# Mutating a nanobody against an HTH hxlR-type protein

The target was an HTH hxlR-type domain-containing protein from Prevotellaceae, possibly a single domain of it.

Target sequence: MVVDPQFPTCPIRNVLSRLCGLDALWVILVLAERVSGSMEQLCWGIVGMKHQQVVSAVRILMEDHLVEKSSGVYRLSPLGQSVLPYVKELVGWCEMQTKC

Starting nanobody, numbered sequentially along the chain: EVQLVESGGGLVQTGGSLRLSCTASGSISSFEKMGWYRQVPGTQYELVAGIDSSGSKFYEDSVKGRFTISRDNAKNTLYLQMNSLKPEDTGMYYCAGLSISRLWASWGQGTQVTVSS

This is the structural model for those sequences.
Amino acid sequence: MVVDPQFPTCPIRNVLSRLCGLDALWVILVLAERVSGSMEQLCWGIVGMKHQQVVSAVRILMEDHLVEKSSGVYRLSPLGQSVLPYVKELVGWCEMQTKC
Amino acid sequence: EVQLVESGGGLVQTGGSLRLSCTASGSISSFEKMGWYRQVPGTQYELVAGIDSSGSKFYEDSVKGRFTISRDNAKNTLYLQMNSLKPEDTGMYYCAGLSISRLWASWGQGTQVTVSS
Repeated sequence: MVVDPQFPTCPIRNVLSRLCGLDALWVILVLAERVSGSMEQLCWGIVGMKHQQVVSAVRILMEDHLVEKSSGVYRLSPLGQSVLPYVKELVGWCEMQTKC
Repeated sequence: EVQLVESGGGLVQTGGSLRLSCTASGSISSFEKMGWYRQVPGTQYELVAGIDSSGSKFYEDSVKGRFTISRDNAKNTLYLQMNSLKPEDTGMYYCAGLSISRLWASWGQGTQVTVSS
């Protein structure tokens, strides 16, 4: 896990702030639908994010062990799966505020 | 919301062709991107071909030159022309619609493609 050198023991800076970046959460939710693929497949298959945004988000998620890569294919790790209930609750709250 | 229904799958011999269709219950122009995914062994979905609102297309390397994605907005239908089919192309094929206004893709129920040797 990558740590913030100014606040190396702070869970908010070392986990939450990296996870709560819009790009990282978006990738987690896409992968939650049991989607996997090469970087090229993921970059194309995610709307609202440029290629480099997807690449950077996946790299951050891999550094935090939430995404894993095997034989060129990226997917959520078991640790990444454990975050889904919390991310889904946050999404549900957001949907209530914006009312589609 | 928008429902997607796939058709056109079936059993075909190596070297054969199939055309998959995906008909939407609403306007497909509401999707920024549409694509065909196939279920690989082990329950994961991978993008095979995609098309965006500008008509730009994506193909996974293993199907490039053999598959052609297209859409007909007037018929609210997405197509996948599959030529020179190989046993490795066997799988359940799903149509997906991707929109910025919804985080999760709209998925169909899938159509089976089986390529026999």

All structures here were predicted, and every verdict on binding was computed from them rather than measured.

## Design 1: G50R

G50R, in the nanobody's CDR2, came out far behind the starting sequence in the prediction. Gly50 had only grazed the target's Trp44, and with arginine there, no reliable binding pose emerged. Glycine has no side chain, so its small contribution may have been misleading: it probably left room for the target's indole ring, room that a long, charged arginine would invade. The starting design remained the parent sequence.

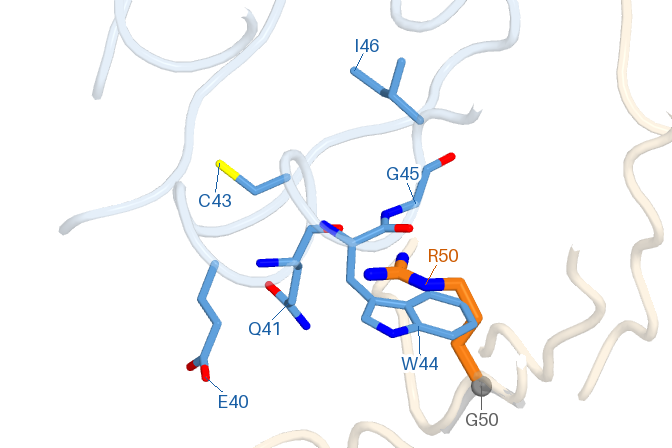
G50R laid onto the parent's pose near target Gln41, Trp44 and Gly45, with old side chains gray, new ones orange and target residues blue. Here and below, any dashes link polar atoms that lie close in one sampled model; the text goes by what most predictions agree on, which may be fewer bonds.

## Design 2: G50D and L98W

Pairing G50D with L98W in CDR3 put the design far behind the parent sequence in the prediction. Leu98 had rested against the target's Gly45 and Val47, but the mutant could not be placed with confidence. Aspartate may have brought an unwelcome charge beside target Trp44, or tryptophan may have overfilled the leucine's space. The pair could not separate these explanations.

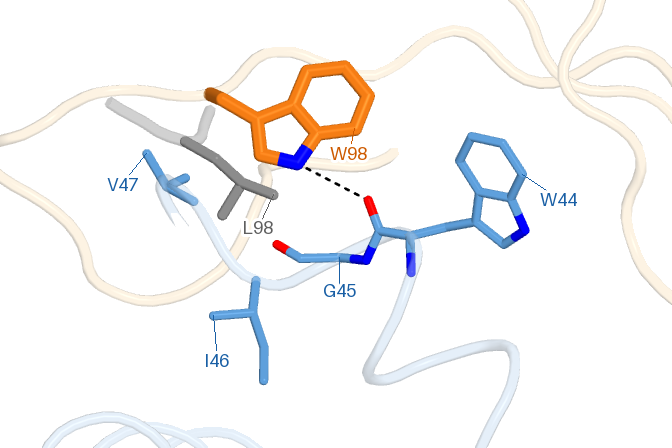
L98W with target Trp44, Gly45, Ile46 and Val47.

## Design 3: I100P and W104G

With I100P and W104G, both in CDR3, the design came out ahead in the prediction. Ile100 had lain against the target's Gly48, whereas Pro100 met the neighboring Val47 in the same loop. Trp104 had covered target Leu29, Glu33 and Val91, and glycine kept no steady contact.

Giving up a large aromatic contact might seem costly. However, proline restricts the backbone and glycine permits turns that other residues resist, so together they may have let CDR3 settle more comfortably. Neither could be credited alone, and both entered the parent sequence.

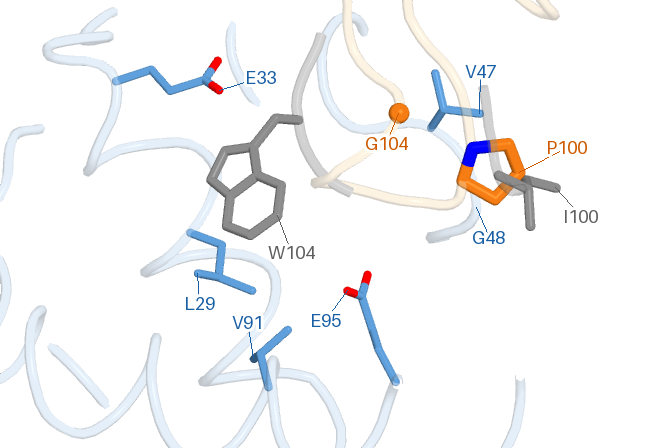
I100P and W104G with target Leu29, Glu33, Val47, Gly48 and Val91.

## Design 4: K33N and L98F

The prediction placed K33N with L98F far behind the new parent sequence. Lys33, in CDR1, had done two jobs: it hydrogen-bonded to the backbone of target Trp44 and lay against Trp44 and Val47. The mutant's pose was too uncertain to interpret. Asparagine can donate a hydrogen bond but probably lacked the reach, while a rigid phenylalanine ring may have fitted poorly where Leu98 met target Gly45 and Val47.

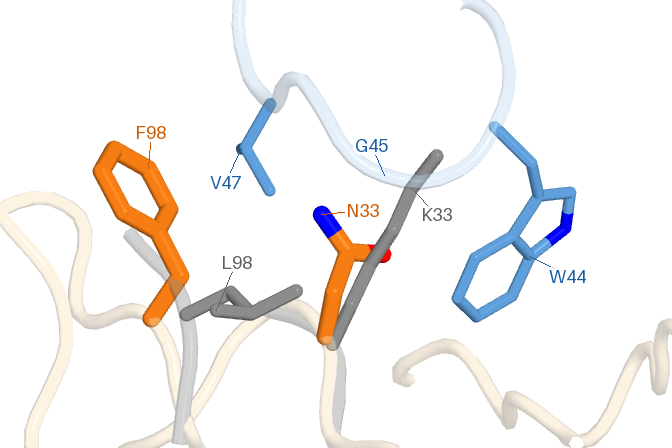
K33N and L98F laid onto the parent's pose, with target Trp44, Gly45 and Val47.

## Design 5: K33M and G50I

K33M combined with G50I also fell far behind in the prediction, and no dependable complex was found. Methionine resembles the hydrocarbon stem of lysine but lacks the amino group for bonding to the backbone of target Trp44. Isoleucine added branched bulk beside that same target residue. Either mutation could have been responsible.

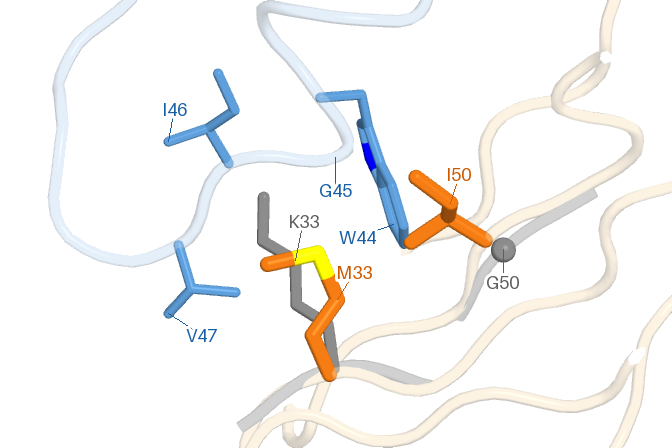
K33M and G50I laid onto the parent's pose, with target Trp44, Gly45 and Val47.

## Design 6: G50Q and L103I

The design carrying G50Q and the CDR3 mutation L103I came out behind the parent sequence in the prediction. Gln50 gained a hydrogen bond to the backbone of target Trp44, and Ile103 touched target Val91 as leucine had. Elsewhere, packing was lost between nanobody Lys33 and target Trp44, nanobody Tyr45 and target Val35, and nanobody Leu98 and target Gly45. Making room for glutamine may have loosened the surrounding fit by more than its hydrogen bond repaid, although isoleucine could have contributed.

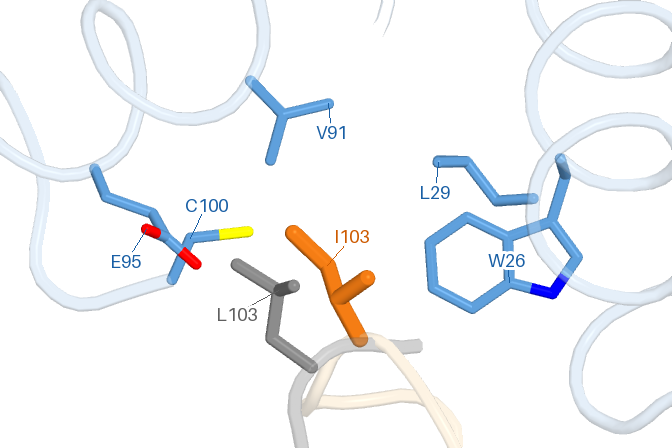
L103I with target Trp26, Leu29 and Val91.

## Design 7: I51K and L103W

I51K in CDR2, together with L103W, finished about level with the parent sequence in the prediction. Residue 51 barely reached the target's Trp44 as either isoleucine or lysine. Trp103 exchanged leucine's contact with target Val91 for contacts with Trp26, Leu29 and Glu33. This helical surface could evidently accommodate a large ring, but the wider coverage brought the pair no net gain. Neither mutation was kept.

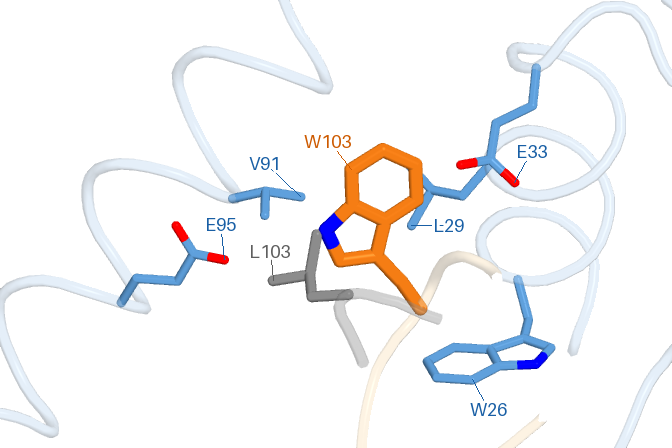
L103W with target Trp26, Leu29, Glu33 and Val91, the parent laid onto the new pose.

## Design 8: G50A and L98W

G50A with L98W landed far behind in the prediction. The model gave no trustworthy arrangement in place of the one where Gly50 skirted target Trp44 and Leu98 met target Gly45 and Val47. Alanine adds only a methyl group, which made the bulky tryptophan a natural suspect. Still, a tight site can reject even a methyl, so the cause remained open.

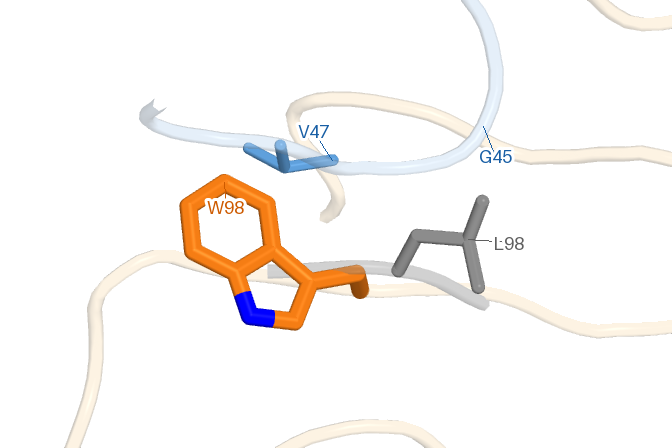
L98W laid onto the parent's pose, with target Gly45 and Val47.

## Design 9: L103V

On its own, L103V moved the design ahead in the prediction. Leu103 had touched the target's Val91, while Val103 nestled against Trp26 and Leu29. Valine kept the hydrophobic character suited to these helix residues, and its compact shape may have let CDR3 sit against them more easily. Tryptophan had reached them too, without a net gain in its pairing, so fit seemed to matter more than coverage. Val103 joined Pro100 and Gly104 in the parent sequence.

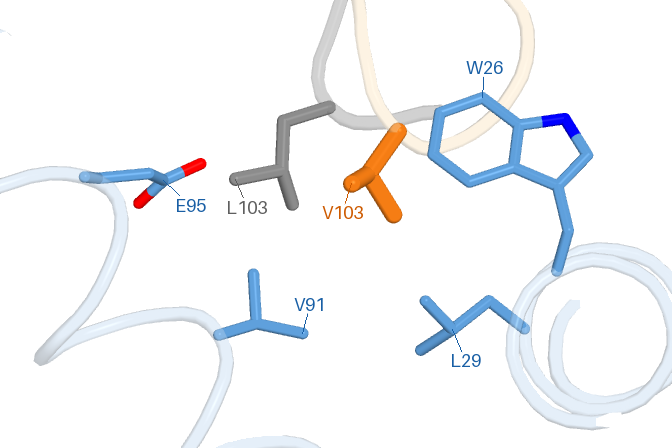
L103V with target Trp26, Leu29 and Val91.

## Design 10: F58N

F58N, in CDR2, left the design far behind the updated parent sequence in the prediction. Phe58 had spread across the target's Glu40, Gln41 and Trp44, and with asparagine the binding pose became uncertain. A phenyl ring can cover both an indole and the hydrocarbon portions of polar side chains. A small amide probably offered too little nonpolar surface for this stretch of helix.

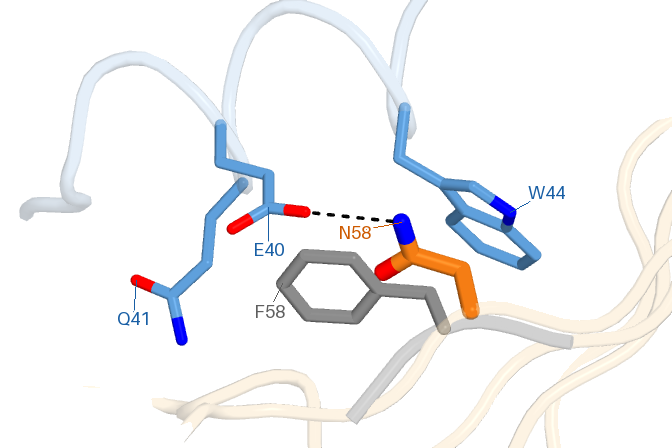
F58N with target Glu40, Gln41 and Trp44.

## Design 11: F58L

The mutation F58L likewise came out far behind in the prediction. Leu58 still touched the target's Glu40 and Trp44 but lost phenylalanine's contact with Gln41. Read alongside the asparagine result, this suggested that hydrophobicity alone was insufficient, and that the site depended on the breadth and flatness of the ring.

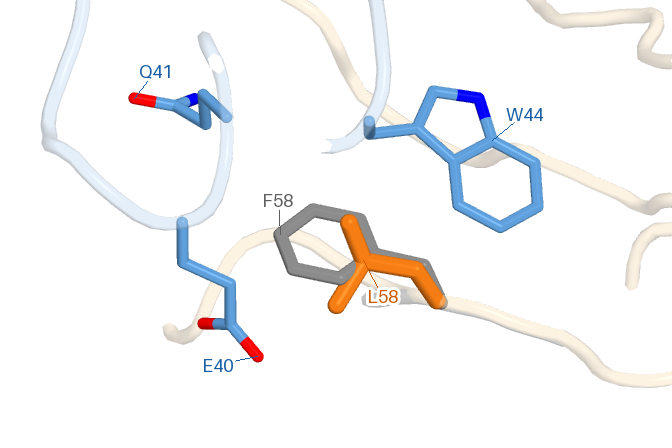
F58L with target Glu40, Gln41 and Trp44.

## Design 12: K33Y

With K33Y, the design trailed far behind the parent sequence in the prediction. The nanobody adopted a different pose, in which Tyr33 lay against target Trp44, Met49 and His51 and hydrogen-bonded to the backbone of Gly48 and Met49. Lysine's bond to the Trp44 backbone and its contact with Val47 were gone. The ring apparently could not stand in for a slender, flexible lysine, and its new contacts belonged to a poorer overall arrangement.

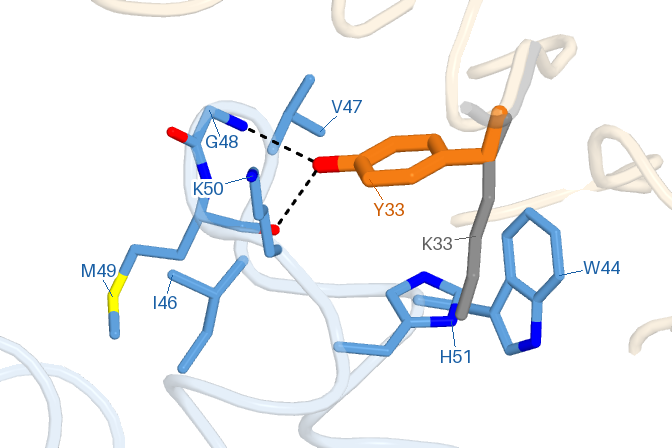
K33Y with target Trp44, Gly48, Met49 and His51, the parent laid onto the new pose.

## Design 13: L98Q

L98Q came out far behind in the prediction, without a credible pose. Glutamine is close to leucine in size, but it offered a polar amide where leucine had covered the target's Gly45 and Val47. Burying an amide without hydrogen-bond partners is costly, which may explain the result. Since the aromatic replacements had also appeared only in designs that fell behind, the site seemed to prefer a medium-sized aliphatic side chain.

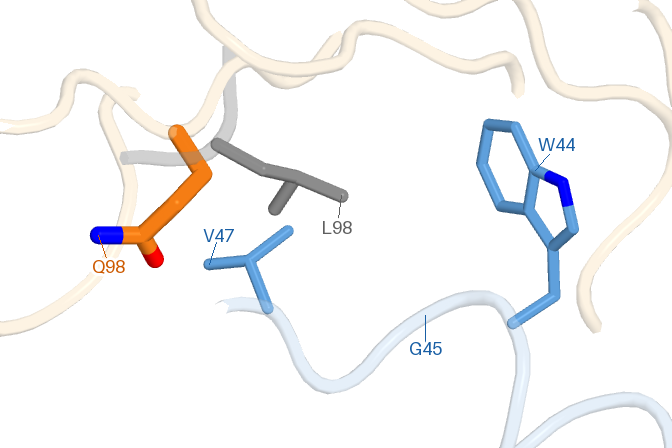
L98Q laid onto the parent's pose, with target Trp44, Gly45 and Val47.

## Design 14: R102W and V103M

Two CDR3 mutations, R102W and V103M, together dropped the design far behind in the prediction. Arg102 had only brushed the target's Trp26, and Val103 had sat against Trp26 and Leu29. Neither replacement held a steady contact, and the pose shifted.

Nanobody Glu32 gained a salt bridge with target Lys50, and nanobody Lys33 bonded to the backbone of target Cys43. However, Lys33 lost both its bond and its packing with target Trp44, and nanobody Gln44 no longer rested on target Ser36. The new polar interactions apparently could not replace the original fit.

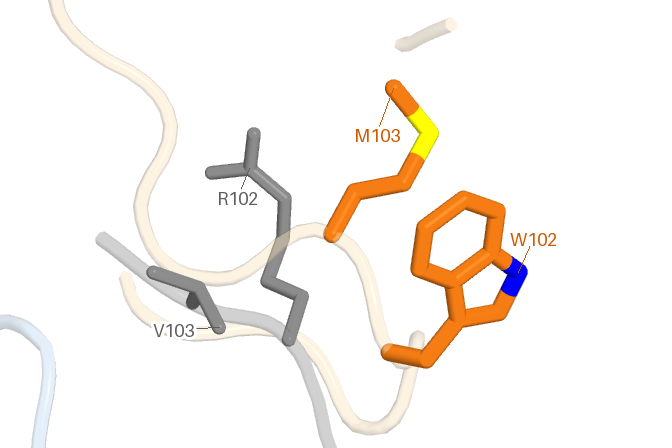
R102W and V103M, the parent laid onto the new pose, with no target residue near enough to draw.

## Design 15: K33D

The prediction put K33D far behind the parent sequence, and the nanobody could not be positioned reliably. Aspartate is short, negatively charged and normally unable to donate a hydrogen bond. It could probably reproduce neither lysine's bond to the backbone of target Trp44 nor its packing along Trp44 and Val47. Every replacement tried at position 33 had altered the length, shape or polar tip that seemed to suit this site.

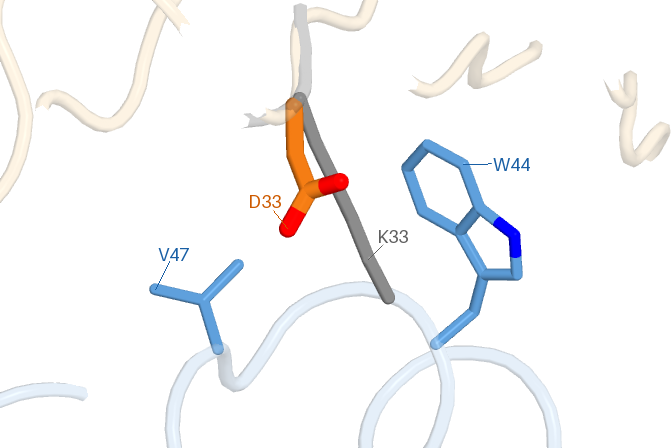
K33D laid onto the parent's pose, with target Trp44 and Val47.

## Design 16: G50N and F58A

G50N and F58A, both in CDR2, ended far behind in the prediction, with no convincing complex. Alanine removed the ring that had covered target Glu40, Gln41 and Trp44, while asparagine added a side chain beside Trp44. The earlier single mutations at position 58 suggested that losing the ring could suffice, so this design said little about asparagine itself.

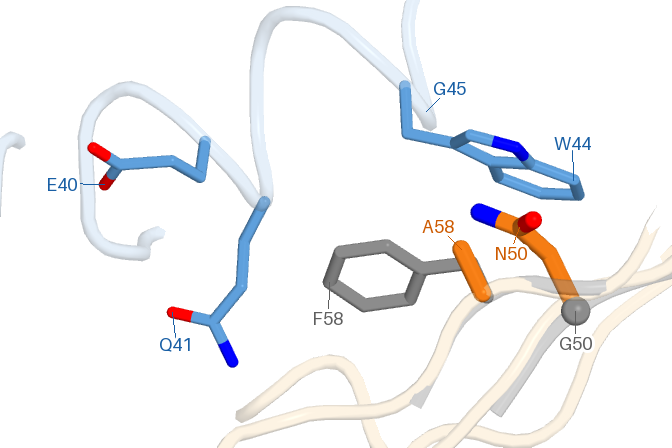
F58A and G50N laid onto the parent's pose, with target Glu40, Gln41, Trp44 and Gly45.

## Design 17: S56D and S99D

S56D in CDR2 and S99D in CDR3 together came out ahead of the parent sequence in the prediction. Before and after, residue 56 only skimmed the target's Trp44, and residue 99 its Val47. The contact gained lay elsewhere, between nanobody framework Glu46 and target Gly37. These contacts did not readily explain the improvement. The added negative charge may have altered longer-range electrostatics or the preferred shapes of the loops. Both aspartates were carried into the parent sequence.

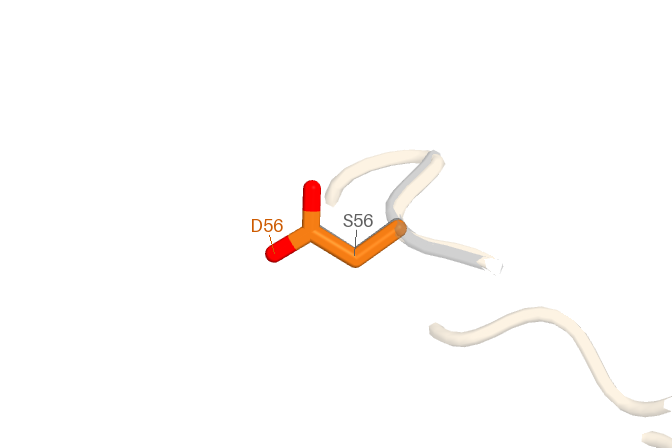
S56D, with no target residue near enough to draw.

## Design 18: R102K

R102K came out neither ahead nor behind in the prediction. Like arginine, Lys102 made only glancing contact with the target's Trp26. Nanobody Val103 lost a contact that it had by then made with target Val91, at no evident cost. Exchanging one long, positive side chain for another at the interface's edge seemed to matter little, and the parent sequence kept Arg102.

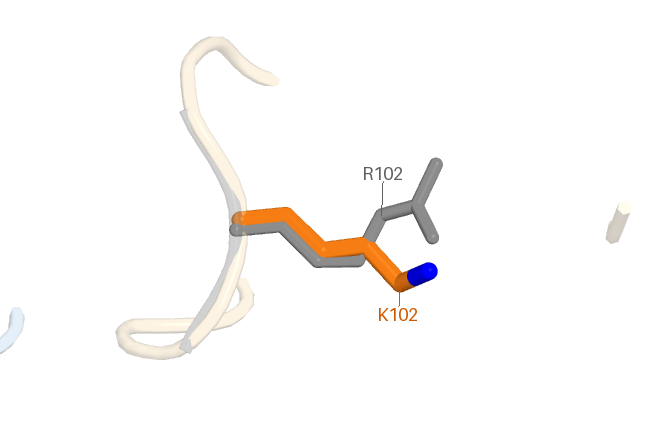
R102K, with no target residue near enough to draw.

## Design 19: P100G and G104W

Combining P100G with G104W sent the design far behind the parent sequence in the prediction. Gly100 gave up proline's packing on target Val47 and only grazed Val47 and Trp26. Where Gly104 had hardly reached target Glu33, the restored tryptophan lay against Leu29, Glu33 and Lys88.

Nanobody Tyr45 also gained contact with target Val35, but other interactions disappeared. Nanobody Ala105 lost its backbone hydrogen bond to target Glu33, nanobody Trp107 stopped packing on that glutamate, and nanobody Glu46 left target Gly37. As in design 3, this suggested that the shape of CDR3 mattered more than a large contact at position 104, though the two mutations were again inseparable.

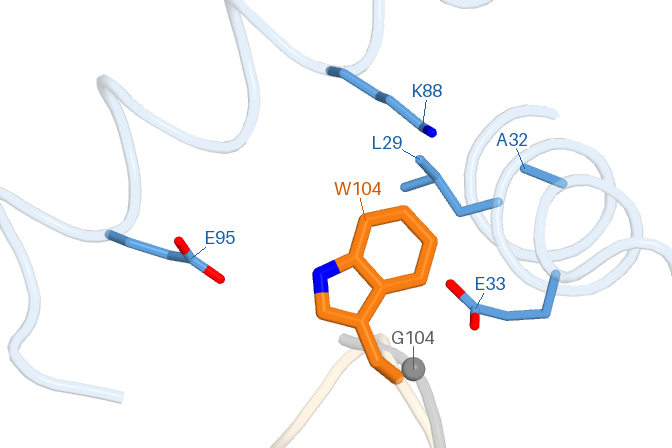
G104W with target Leu29, Glu33 and Lys88.

## The resulting nanobody

Design 17 was the best overall, carrying S56D, S99D, I100P, L103V and W104G. It came out far ahead of the starting nanobody in the prediction, with a confidently modelled interface.

Final sequence: EVQLVESGGGLVQTGGSLRLSCTASGSISSFEKMGWYRQVPGTQYELVAGIDSSGDKFYEDSVKGRFTISRDNAKNTLYLQMNSLKPEDTGMYYCAGLDPSRVGASWGQGTQVTVSS

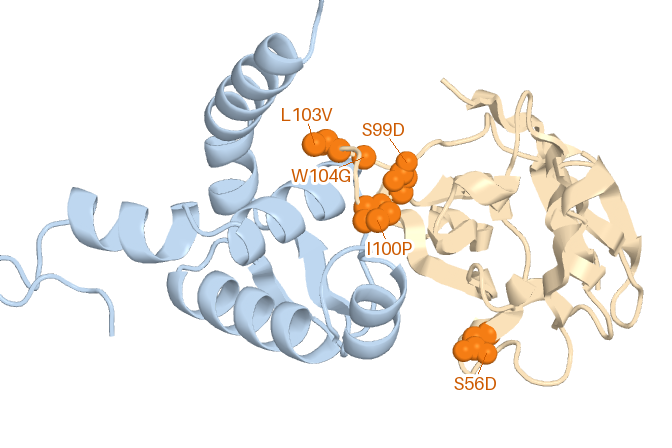
The final complex, with the target pale blue, the nanobody pale orange and the side chains that differ from the start as orange spheres.

## What this target wants from a binder

The predictions favor a close fit around the target's Trp44 and Val47. On the nanobody, that means a long, flexible hydrogen-bond donor at Lys33, a broad aromatic ring at Phe58 and an aliphatic side chain at Leu98. Glycine looks safest at position 50, although only arginine was tested there alone.

They also favor a compact hydrophobic residue, Val103, against the target's Trp26, Leu29 and Val91. Pro100 with Gly104 is favored as a pair, probably for loop shape, as are the peripheral Asp56 and Asp99, for less clear reasons.

The modelled interface relies on the framework as well. Nanobody Tyr45 forms backbone hydrogen bonds with target Arg34 and Ser36, nanobody Leu47 has a backbone hydrogen bond to target Gln41, and nanobody Trp107 joins CDR3's Ala105 in bonding to target Glu33. These positions were never mutated, so their side-chain preferences remain untested.

The predictions argue against crowding the target's Trp44, replacing the nanobody's Lys33, shrinking its Phe58 or making its Leu98 polar. New hydrogen bonds, salt bridges and larger rings did not pay off when they came at the expense of the existing fit.